# A minibinder against a DUF1828 domain-containing protein

The target was a DUF1828 domain-containing protein from unclassified Spirulinaceae.

Target sequence: MKRAELEALGRSLRRINPSLLRKPADVSTRIWYQGGEPYFDVFVDLKAGEIDWFQVTLRGRFLCWRRDGTGWQTGTTNELQTEVQVLYPASKTVTLDDTLDGQFVHCVQSLLATRADDPLLGRLAAFCTQAYLQVS

Starting binder sequence: GRIIHMFFIPYEADEEHPNFKNAVEVYQEALKKEGLNVSKKEIRKLINQLREDIDEVDEILEKLGLELIDVMAANLEIGIFFQLESKPRR

Predicted structure:
């Protein structure tokens, strides 16, 4: 992906009003950044100021991290499973990769790094570099 | 393994709505790939419970042989986006 495209994706991320989100009672803070194209979203949960969960979907790819010991996971969203016209994107599931997709991790890290002006997005970019270095 | 299901149900959709049917079919297929044979009837019950009260789905999932990992909903203009993360019980 070209640098100009990464910068455009990063600029498109907007924090969504928390009142639009429903979360389980045990989640202290849930933040949603909606991207400027369909199926581009960033989610993060904080517990006591620490990243507890982080998820990115972009163009049929999926990246997730959880503090529960699962670690880093990448995968594919199965968006092309129906021809039926639906309102909003068709229902989909994630097919997880057998091995971490370092190329997508790097893509996500690079796009988030364009948003270091947002302290949380900059923190997530730095967080992603650990997964990429372990894959490389 | 973990099953992550993302779907959207319009506020006025009933079980015959294309979005609702699509969500049922996709989840049933994903569960089958994990070795779980869950009926469409039980999945419709789960989705209806998610719409009614997102905090009250643990018992339904447990009866299906599933553990709840996480659930999220986002209220949009014409309906609710859901993400349900579950895994087979050992």
């Amino acid at each position: 992906m070209k640098r100009a495209e990464l910068e455009a994706l990063g600029r498109s991320l907007r924090r969504i009003n928390p009142s639009l989100l429903r979360k389980p009672a045990d989640v202290s803070t849930r933040i949603w950044y909606q991207g400027g194209e369909p199926y581009f979203d960033v989610f993060v949960d904080l517990k006591a100021g620490e990243i507890d969960w982080f998820q990115v979907t972009l163009r049929g790819r999926f990246l997730c991290w959880r503090r529960d010991g699962t670690g880093w996971q990448t995968g594919t969203t199965n968006e092309l499973q129906t021809e039926v016209q639906v309102l909003y994107p068709a229902s989909k599931t994630v097919t997880l990769d057998d091995t971490l997709d370092g190329q997508f991790v790097h893509c996500v890290q690079s796009l988030l790094a364009t948003r270091a002006d947002d302290p949380l997005l900059g923190r997530l970019a730095a967080f992603c570099t650990q997964a990429y270095l372990q894959v490389s | 393994g973990r099953i992550i299901h993302m779907f959207f149900i319009p506020y006025e959709a009933d079980e015959e709505h294309p979005n609702f049917k699509n969500a049922v079919e996709v989840y049933q297929e994903a569960l089958k790939k994990e070795g779980l044979n869950v009926s469409k009837k039980e999945i419709r019950k789960l989705i209806n419970q998610l719409r009614e009260d997102i905090d009250e789905v643990d018992e339904i999932l447990e009866k299906l042989g599933l553990e709840l990992i996480d659930v999220m909903a986002a209220n949009l203009e014409i309906g609710i986006f859901f993400q349900l993360e579950s895994k087979p019980r050992r």

All structures and effects described here came from comparing computed models of the complex, and none was measured.

## The first strand and the target's Tyr88 loop

The first variant put leucine in place of Phe8, a residue on the binder's first strand that rested against target Leu87 and Tyr88. According to the model, this likely weakened binding greatly, so the starting design remained the template, the design on which further mutations were made. The variant could not be placed reliably on the target. Leucine may have lacked the broad, flat face needed against this loop.

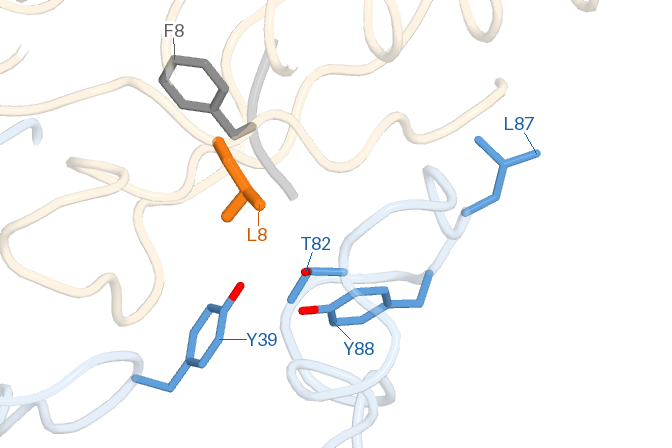
Leucine (orange) in place of Phe8 (gray), with target Tyr39, Thr82, Leu87 and Tyr88 in blue. Here and below, any dashes link polar atoms that lie close in one sampled model; the text counts only contacts that most of the models share.

## The second strand and the patch around target Phe43

The next variant combined leucine in place of Asn19, on the first helix, with phenylalanine in place of Met72, on the second strand. Asn19 had touched target Val86, while Met72 had lain against target Arg30 and Phe43. What the pair did was boost predicted binding, and both mutations entered the template.

Leu19 met target Tyr88, and Phe72 kept the methionine's partners while adding target Leu21, Lys23 and Trp53. Binder Asp55 also reached target Pro24. A ring plausibly filled this partly aromatic patch better than a flexible chain, though the gain could not be assigned to either mutation alone.

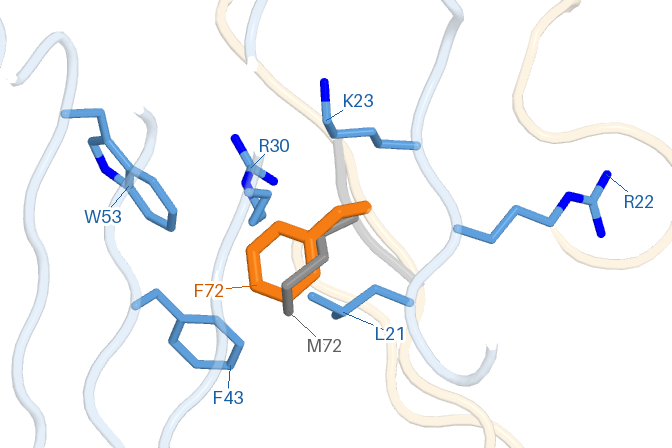
Phenylalanine in place of Met72, with target Leu21, Lys23, Arg30, Phe43 and Trp53.

Tryptophan in place of binder Asp53, a loop residue that grazed target Arg22, came together with valine in place of Phe72, the ring on the target's Phe43 patch. Against the template, this variant likely lost heavily on binding. No dependable arrangement of the complex emerged. Valine was probably too short to span the patch, but the bulky tryptophan could also have been responsible.

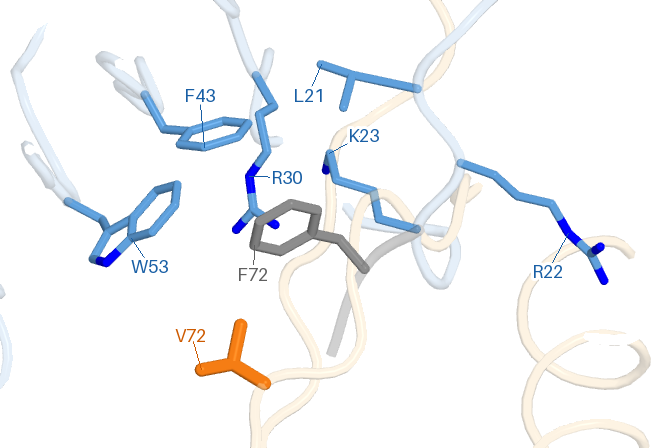
Valine in place of Phe72, overlaid on the template's pose, with target Leu21, Arg30, Phe43 and Trp53.

## The first strand and the loop near target Arg22

Threonine in place of Phe7 changed a first-strand residue that leaned on target Ser91. Predicted binding dropped. Thr7 still touched that serine, but the binder shifted, gaining contacts with target Thr93 and Arg22 while losing the salt bridge from its Arg2 to target Asp68 and the contact of its Leu19 with target Tyr88. The ring may have helped set the binder's orientation.

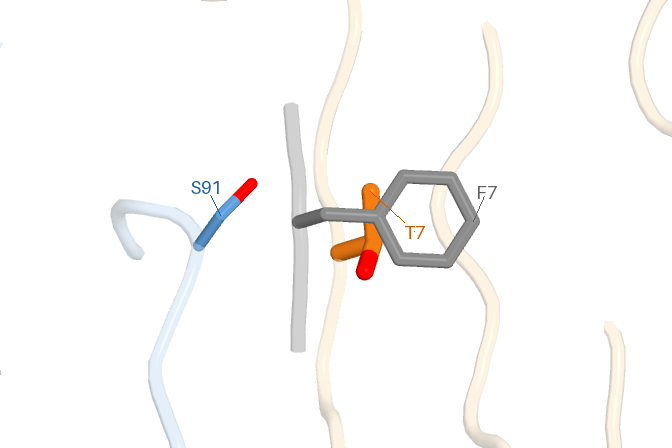
Threonine in place of Phe7, with target Ser91.

Serine in place of binder Asp53 altered the loop residue that only brushed target Arg22. The resulting interface was likely worse than the template's. Ser53 had no lasting contact with the target, binder Met6 changed partners, and binder Arg2 lost its salt bridge. The aspartate's charge may have attracted the nearby target arginine even without close contact.

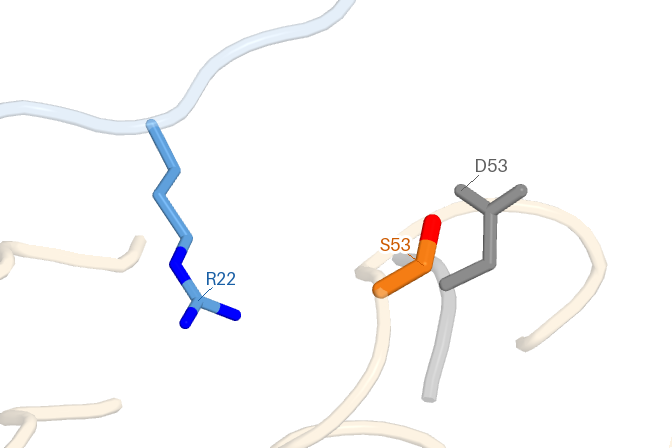
Serine in place of binder Asp53, with target Arg22.

## The two strands that pair with the target backbone

Valine in place of Ile4 shortened a first-strand side chain that sat against target Phe62 and Val94, at a position whose backbone hydrogen-bonded to that of Val94. By the model's account, this likely enhanced binding, and Val4 was carried forward. It kept both interactions with Val94 but no longer reached Phe62. Binder Met6 gained a backbone hydrogen bond to target Ser91, while binder Asp55 left target Pro24. The smaller residue, still branched and well suited to a strand, perhaps let the paired strands settle more comfortably.

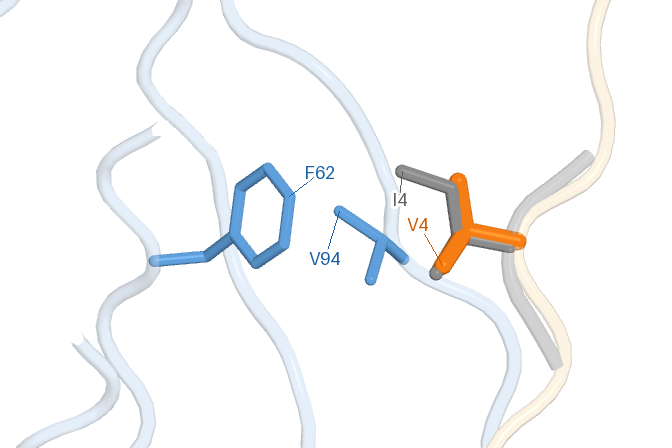
Valine in place of Ile4, with target Phe62 and Val94.

Next came tryptophan in place of Phe72, whose ring touched target Leu21, Lys23, Arg30, Phe43 and Trp53. Its effect was to reduce predicted binding sharply. Trp72 retained all those partners except Lys23, and binder Ile78 came away from target Tyr88. The larger ring may have fitted awkwardly, although these modest changes hardly explained so large a loss.

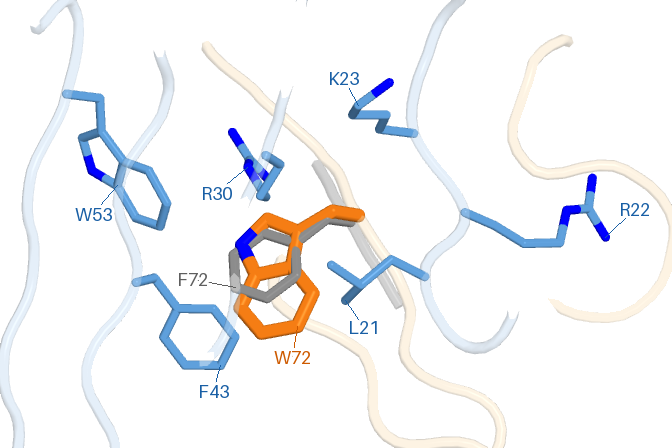
Tryptophan in place of Phe72, with target Leu21, Lys23, Arg30, Phe43 and Trp53.

Another variant had tryptophan in place of Asn75, a second-strand residue that touched target Leu20 and shared a backbone hydrogen bond with it. It likely fell far behind the template on binding. The model found no convincing placement for it, possibly because so large a side chain kept the two backbones from pairing.

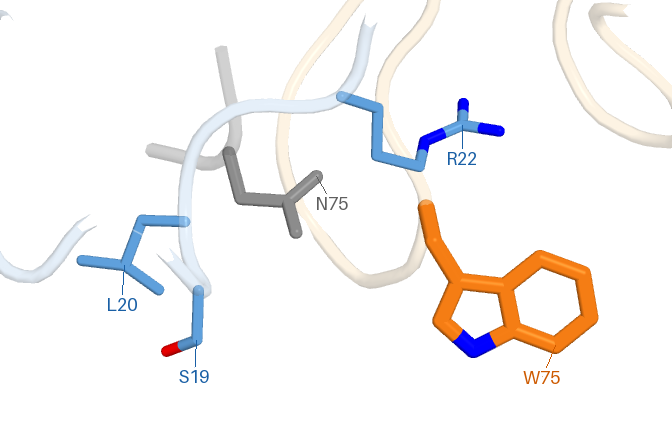
Tryptophan in place of Asn75, overlaid on the template's pose, with target Ser19, Leu20 and Arg22.

Proline in place of Val4 changed the residue that lay against target Val94 and bonded to its backbone. Modelled binding fell steeply. Pro4 touched target Phe62 instead, the backbone bond disappeared, and binder His5 and Met6 lost their hydrogen bonds to target Ser91. Proline has no amide hydrogen to donate and restricts the backbone, so it probably disrupted the strand pairing.

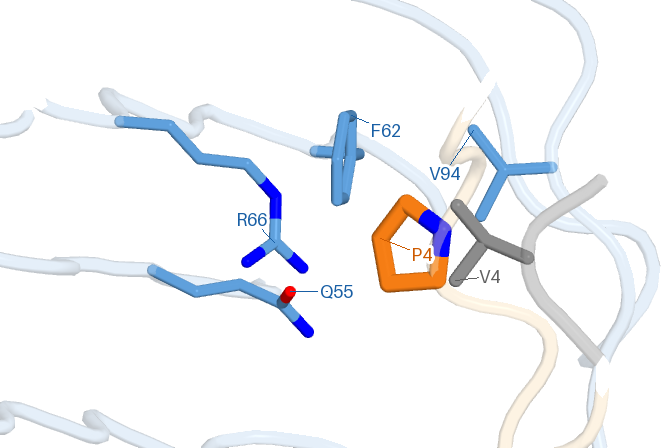
Proline in place of Val4, with target Gln55, Phe62, Arg66 and Val94.

Methionine in place of Ala73 lengthened a second-strand residue that touched target Arg22 and paired with its backbone. This interface was likely better than the template's, and Met73 was kept. Both interactions with Arg22 persisted, and binder Asp55 gained a salt bridge to the same arginine. Binder Val4 and Ile69 reached target Phe62 and Arg66, respectively, though binder Met6 and Ile54 gave up some contacts. Methionine can lie along an arginine's hydrocarbon stem, and here it may have steadied the charged tip near the aspartate.

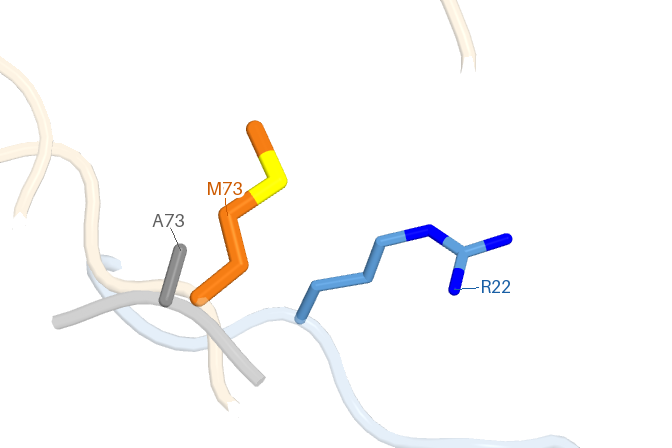
Methionine in place of Ala73, with target Arg22.

On this new template came tryptophan in place of Asn75, whose backbone still bonded to target Leu20. From what the model said, binding likely diminished greatly. Again there was no trustworthy pose, which suggested that tryptophan was poorly tolerated here whether binder position 73 held alanine or methionine.

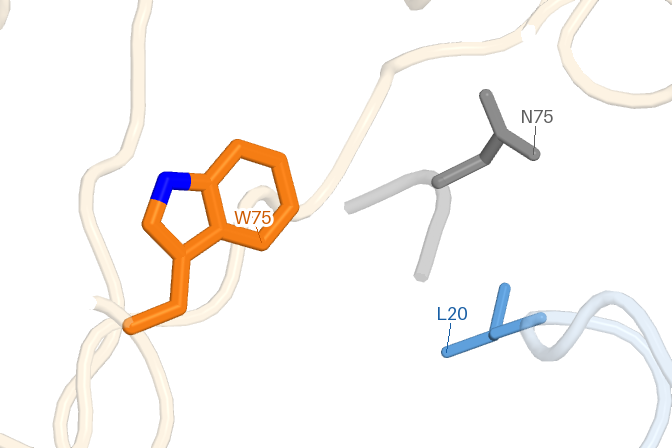
Tryptophan in place of Asn75, overlaid on the template's pose, with target Leu20.

Aspartate in place of Met6 was paired with aspartate in place of Ile78. On the first strand, Met6 had lain along target Lys92 and bonded to its backbone, while Ile78, in a loop, had touched target Tyr88. Together the mutations cut predicted binding severely.

Asp6 kept both interactions with the lysine and added a salt bridge to it, but Asp78 found no stable partner, and binder Val4 lost its backbone bond to target Val94. The new ion pair may not have repaid the cost of putting charges where hydrophobic side chains had been. Neither mutation could be singled out.

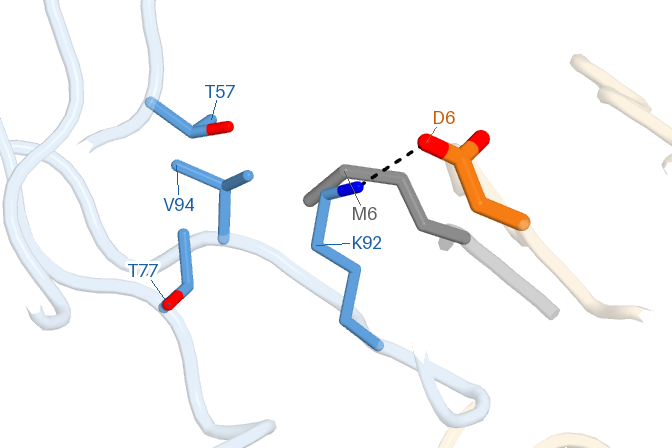
Aspartate in place of Met6, with target Thr57, Thr77, Lys92 and Val94.

## The first helix and first strand

Aspartate in place of Leu19 put a charge on the first helix, where the leucine by then only skimmed target Tyr88 and Pro89. Against the template it likely tied on binding, and Leu19 stayed. Asp19 made no persistent target contact, and binder Asn22 lost its hydrogen bond to the backbone of target Ser91. Position 19 seemed peripheral, which hinted, without proving it, that Phe72 had mattered more in the earlier double mutation with Leu19.

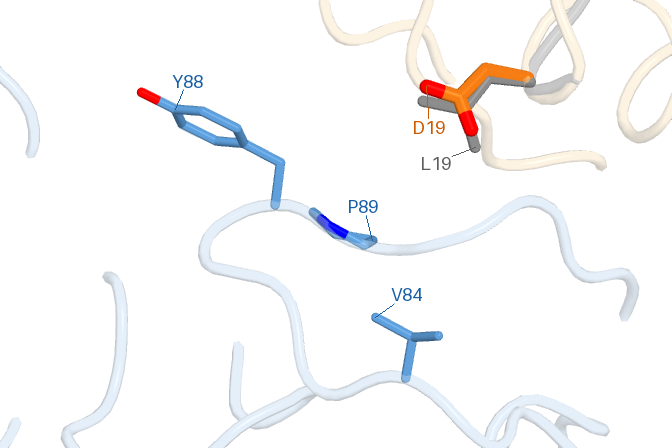
Aspartate in place of Leu19, with target Val84, Tyr88 and Pro89.

Isoleucine in place of Val4 restored the starting residue, at a point when valine touched target Phe62 and Val94 and bonded to the latter's backbone. Computed binding dropped a long way. Ile4 made the same contacts, but on the second strand binder Ile69, Val71 and Phe72 lost interactions with target Arg66, Arg30 and Trp32, respectively. One extra carbon may have kept the two strands from seating together, in keeping with the earlier preference for valine.

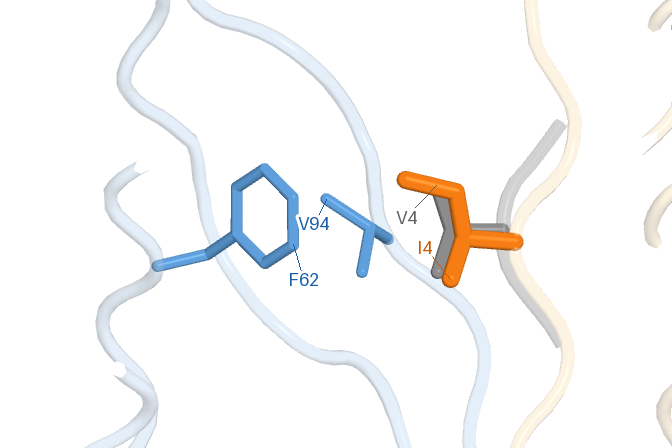
Isoleucine in place of Val4, with target Phe62 and Val94.

## The charged surface around target Arg66

Isoleucine in place of Arg2 changed a residue near the binder's amino terminus that hydrogen-bonded to target Gln73 and sat close to the like charge of target Arg66. The interface was likely far worse than the template's. Ile2 made only glancing contact with target Leu96. Losing the long polar side chain and its hydrogen bond apparently outweighed any relief from repulsion.

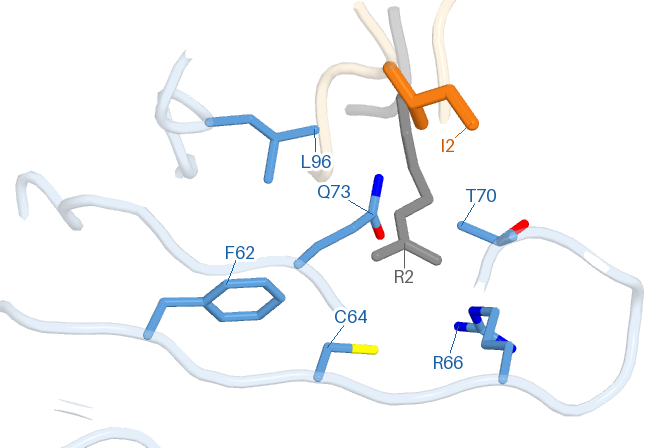
Isoleucine in place of Arg2, with target Arg66, Gln73 and Leu96.

Glutamine in place of Glu85 neutralized a third-strand residue that formed a salt bridge with target Arg66. The model indicated that this likely weakened binding a great deal. Gln85 had no consistent target partner, and binder Arg2 and Asn22 lost their hydrogen bonds to the target, although new backbone bonds formed elsewhere. Because the two side chains are nearly the same size, the charge was probably what counted.

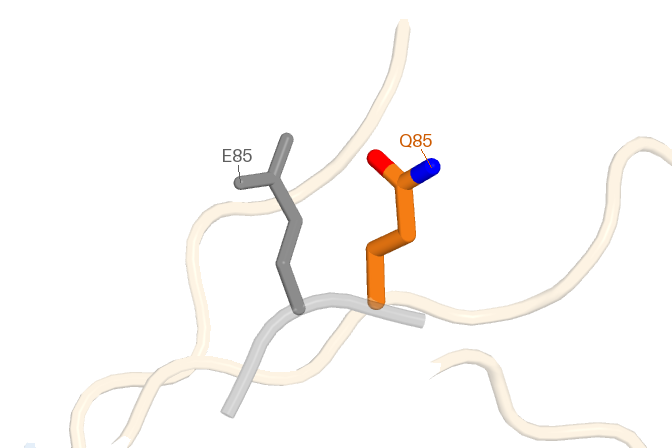
Glutamine in place of Glu85, with the template overlaid on the new pose and no target residue near enough to draw.

## Around target Lys92 and along the second strand

Tyrosine in place of Val26, a first-helix residue resting on target Lys92, was combined with tryptophan in place of Asn75, the backbone partner of target Leu20. What they did was reduce expected binding drastically. The complex could not be modelled with confidence. Trp75 had done as much by itself, so the result said little about tyrosine.

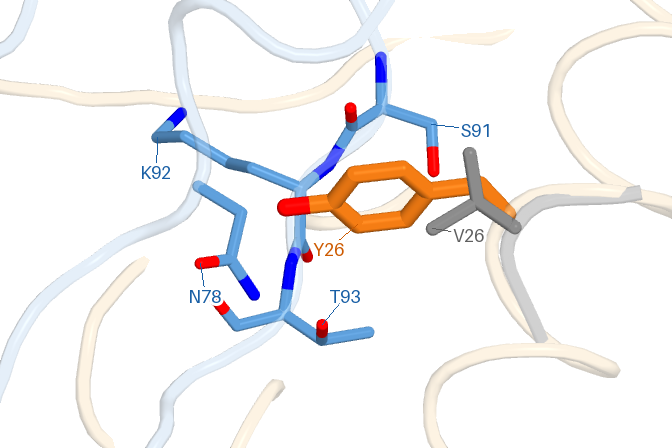
Tyrosine in place of Val26, overlaid on the template's pose, with target Asn78, Ser91, Lys92 and Thr93.

Tryptophan in place of Met6 enlarged the first-strand residue that touched target Lys92 and paired with its backbone. It likely drew level with the template on binding, and Met6 was retained. Trp6 kept those interactions, spread onto target Thr57, Phe62, Thr77, Thr93 and Val94, and added a backbone bond to target Ser91. However, binder Val4 lost its contact with Phe62 and its bond to Val94, and binder Phe7 left Ser91. The ring's gains seemed to come at its neighbors' expense.

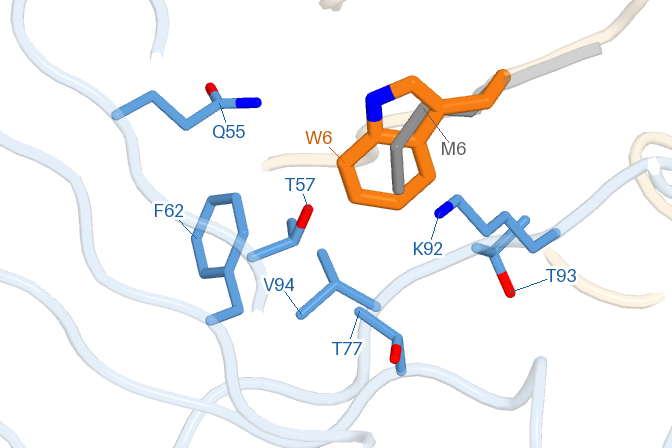
Tryptophan in place of Met6, with target Thr57, Phe62, Thr77, Lys92, Thr93 and Val94.

Tryptophan in place of Phe72 was also tried on this template, where the phenylalanine contacted target Leu21, Arg30, Trp32, Phe43 and Trp53. Predicted binding fell sharply. Trp72 picked up target Lys23 but lost both target tryptophans, and binder Ile69, Val71 and Phe81 each lost an interaction with the target. The patch probably could not seat the larger ring without displacing the surrounding binder.

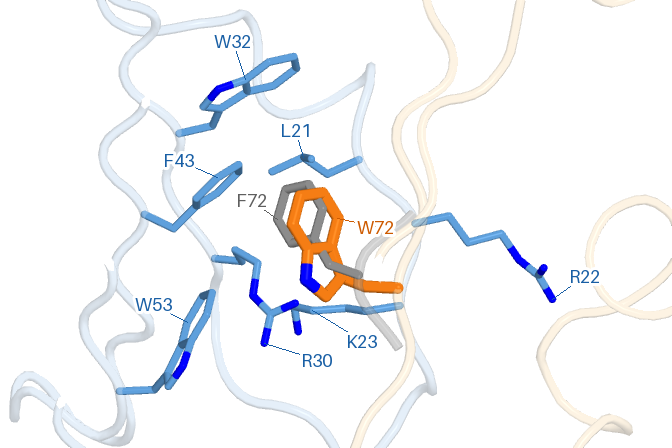
Tryptophan in place of Phe72, with target Leu21, Lys23, Arg30, Trp32, Phe43 and Trp53.

## The whole interface

The best design carried valine in place of Ile4, leucine in place of Asn19, phenylalanine in place of Met72 and methionine in place of Ala73. It was predicted to bind far better than the starting design, with a confidently modelled interface.

Final binder sequence: GRIVHMFFIPYEADEEHPLFKNAVEVYQEALKKEGLNVSKKEIRKLINQLREDIDEVDEILEKLGLELIDVFMANLEIGIFFQLESKPRR

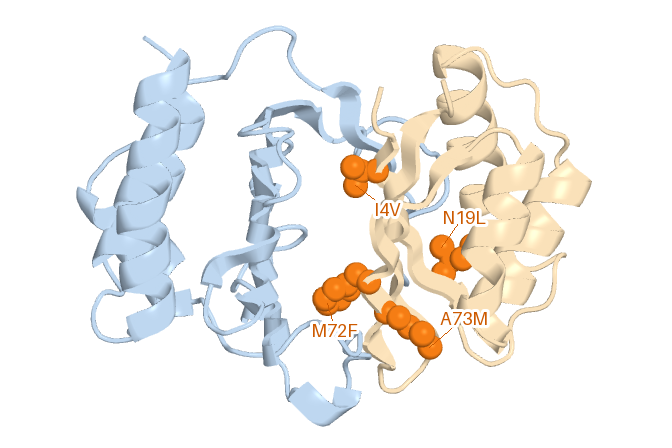
The final complex, with the target pale blue, the binder pale orange and the side chains that differ from the start as orange spheres.

The predictions favored a binder that paired backbones with the target in two places: positions 4 and 6 with target Val94 and Lys92, and positions 73 and 75 with target Arg22 and Leu20. On the first strand they preferred a compact valine at position 4 and aromatic rings at 7 and 8, and accepted methionine or tryptophan at 6. On the second they preferred phenylalanine at 72, over the target's Phe43 patch, and methionine at 73, beside target Arg22. Among the binder's charged residues, they favored keeping Glu85 opposite target Arg66, Arg2 within reach of target Gln73, and Asp53 near target Arg22. Binder position 19 appeared tolerant.

The predictions disfavored proline or isoleucine at binder position 4, tryptophan at 72 or 75, and aspartates at 6 and 78 together. Overall, they favored side chains that filled their own sites while leaving both backbone pairings intact.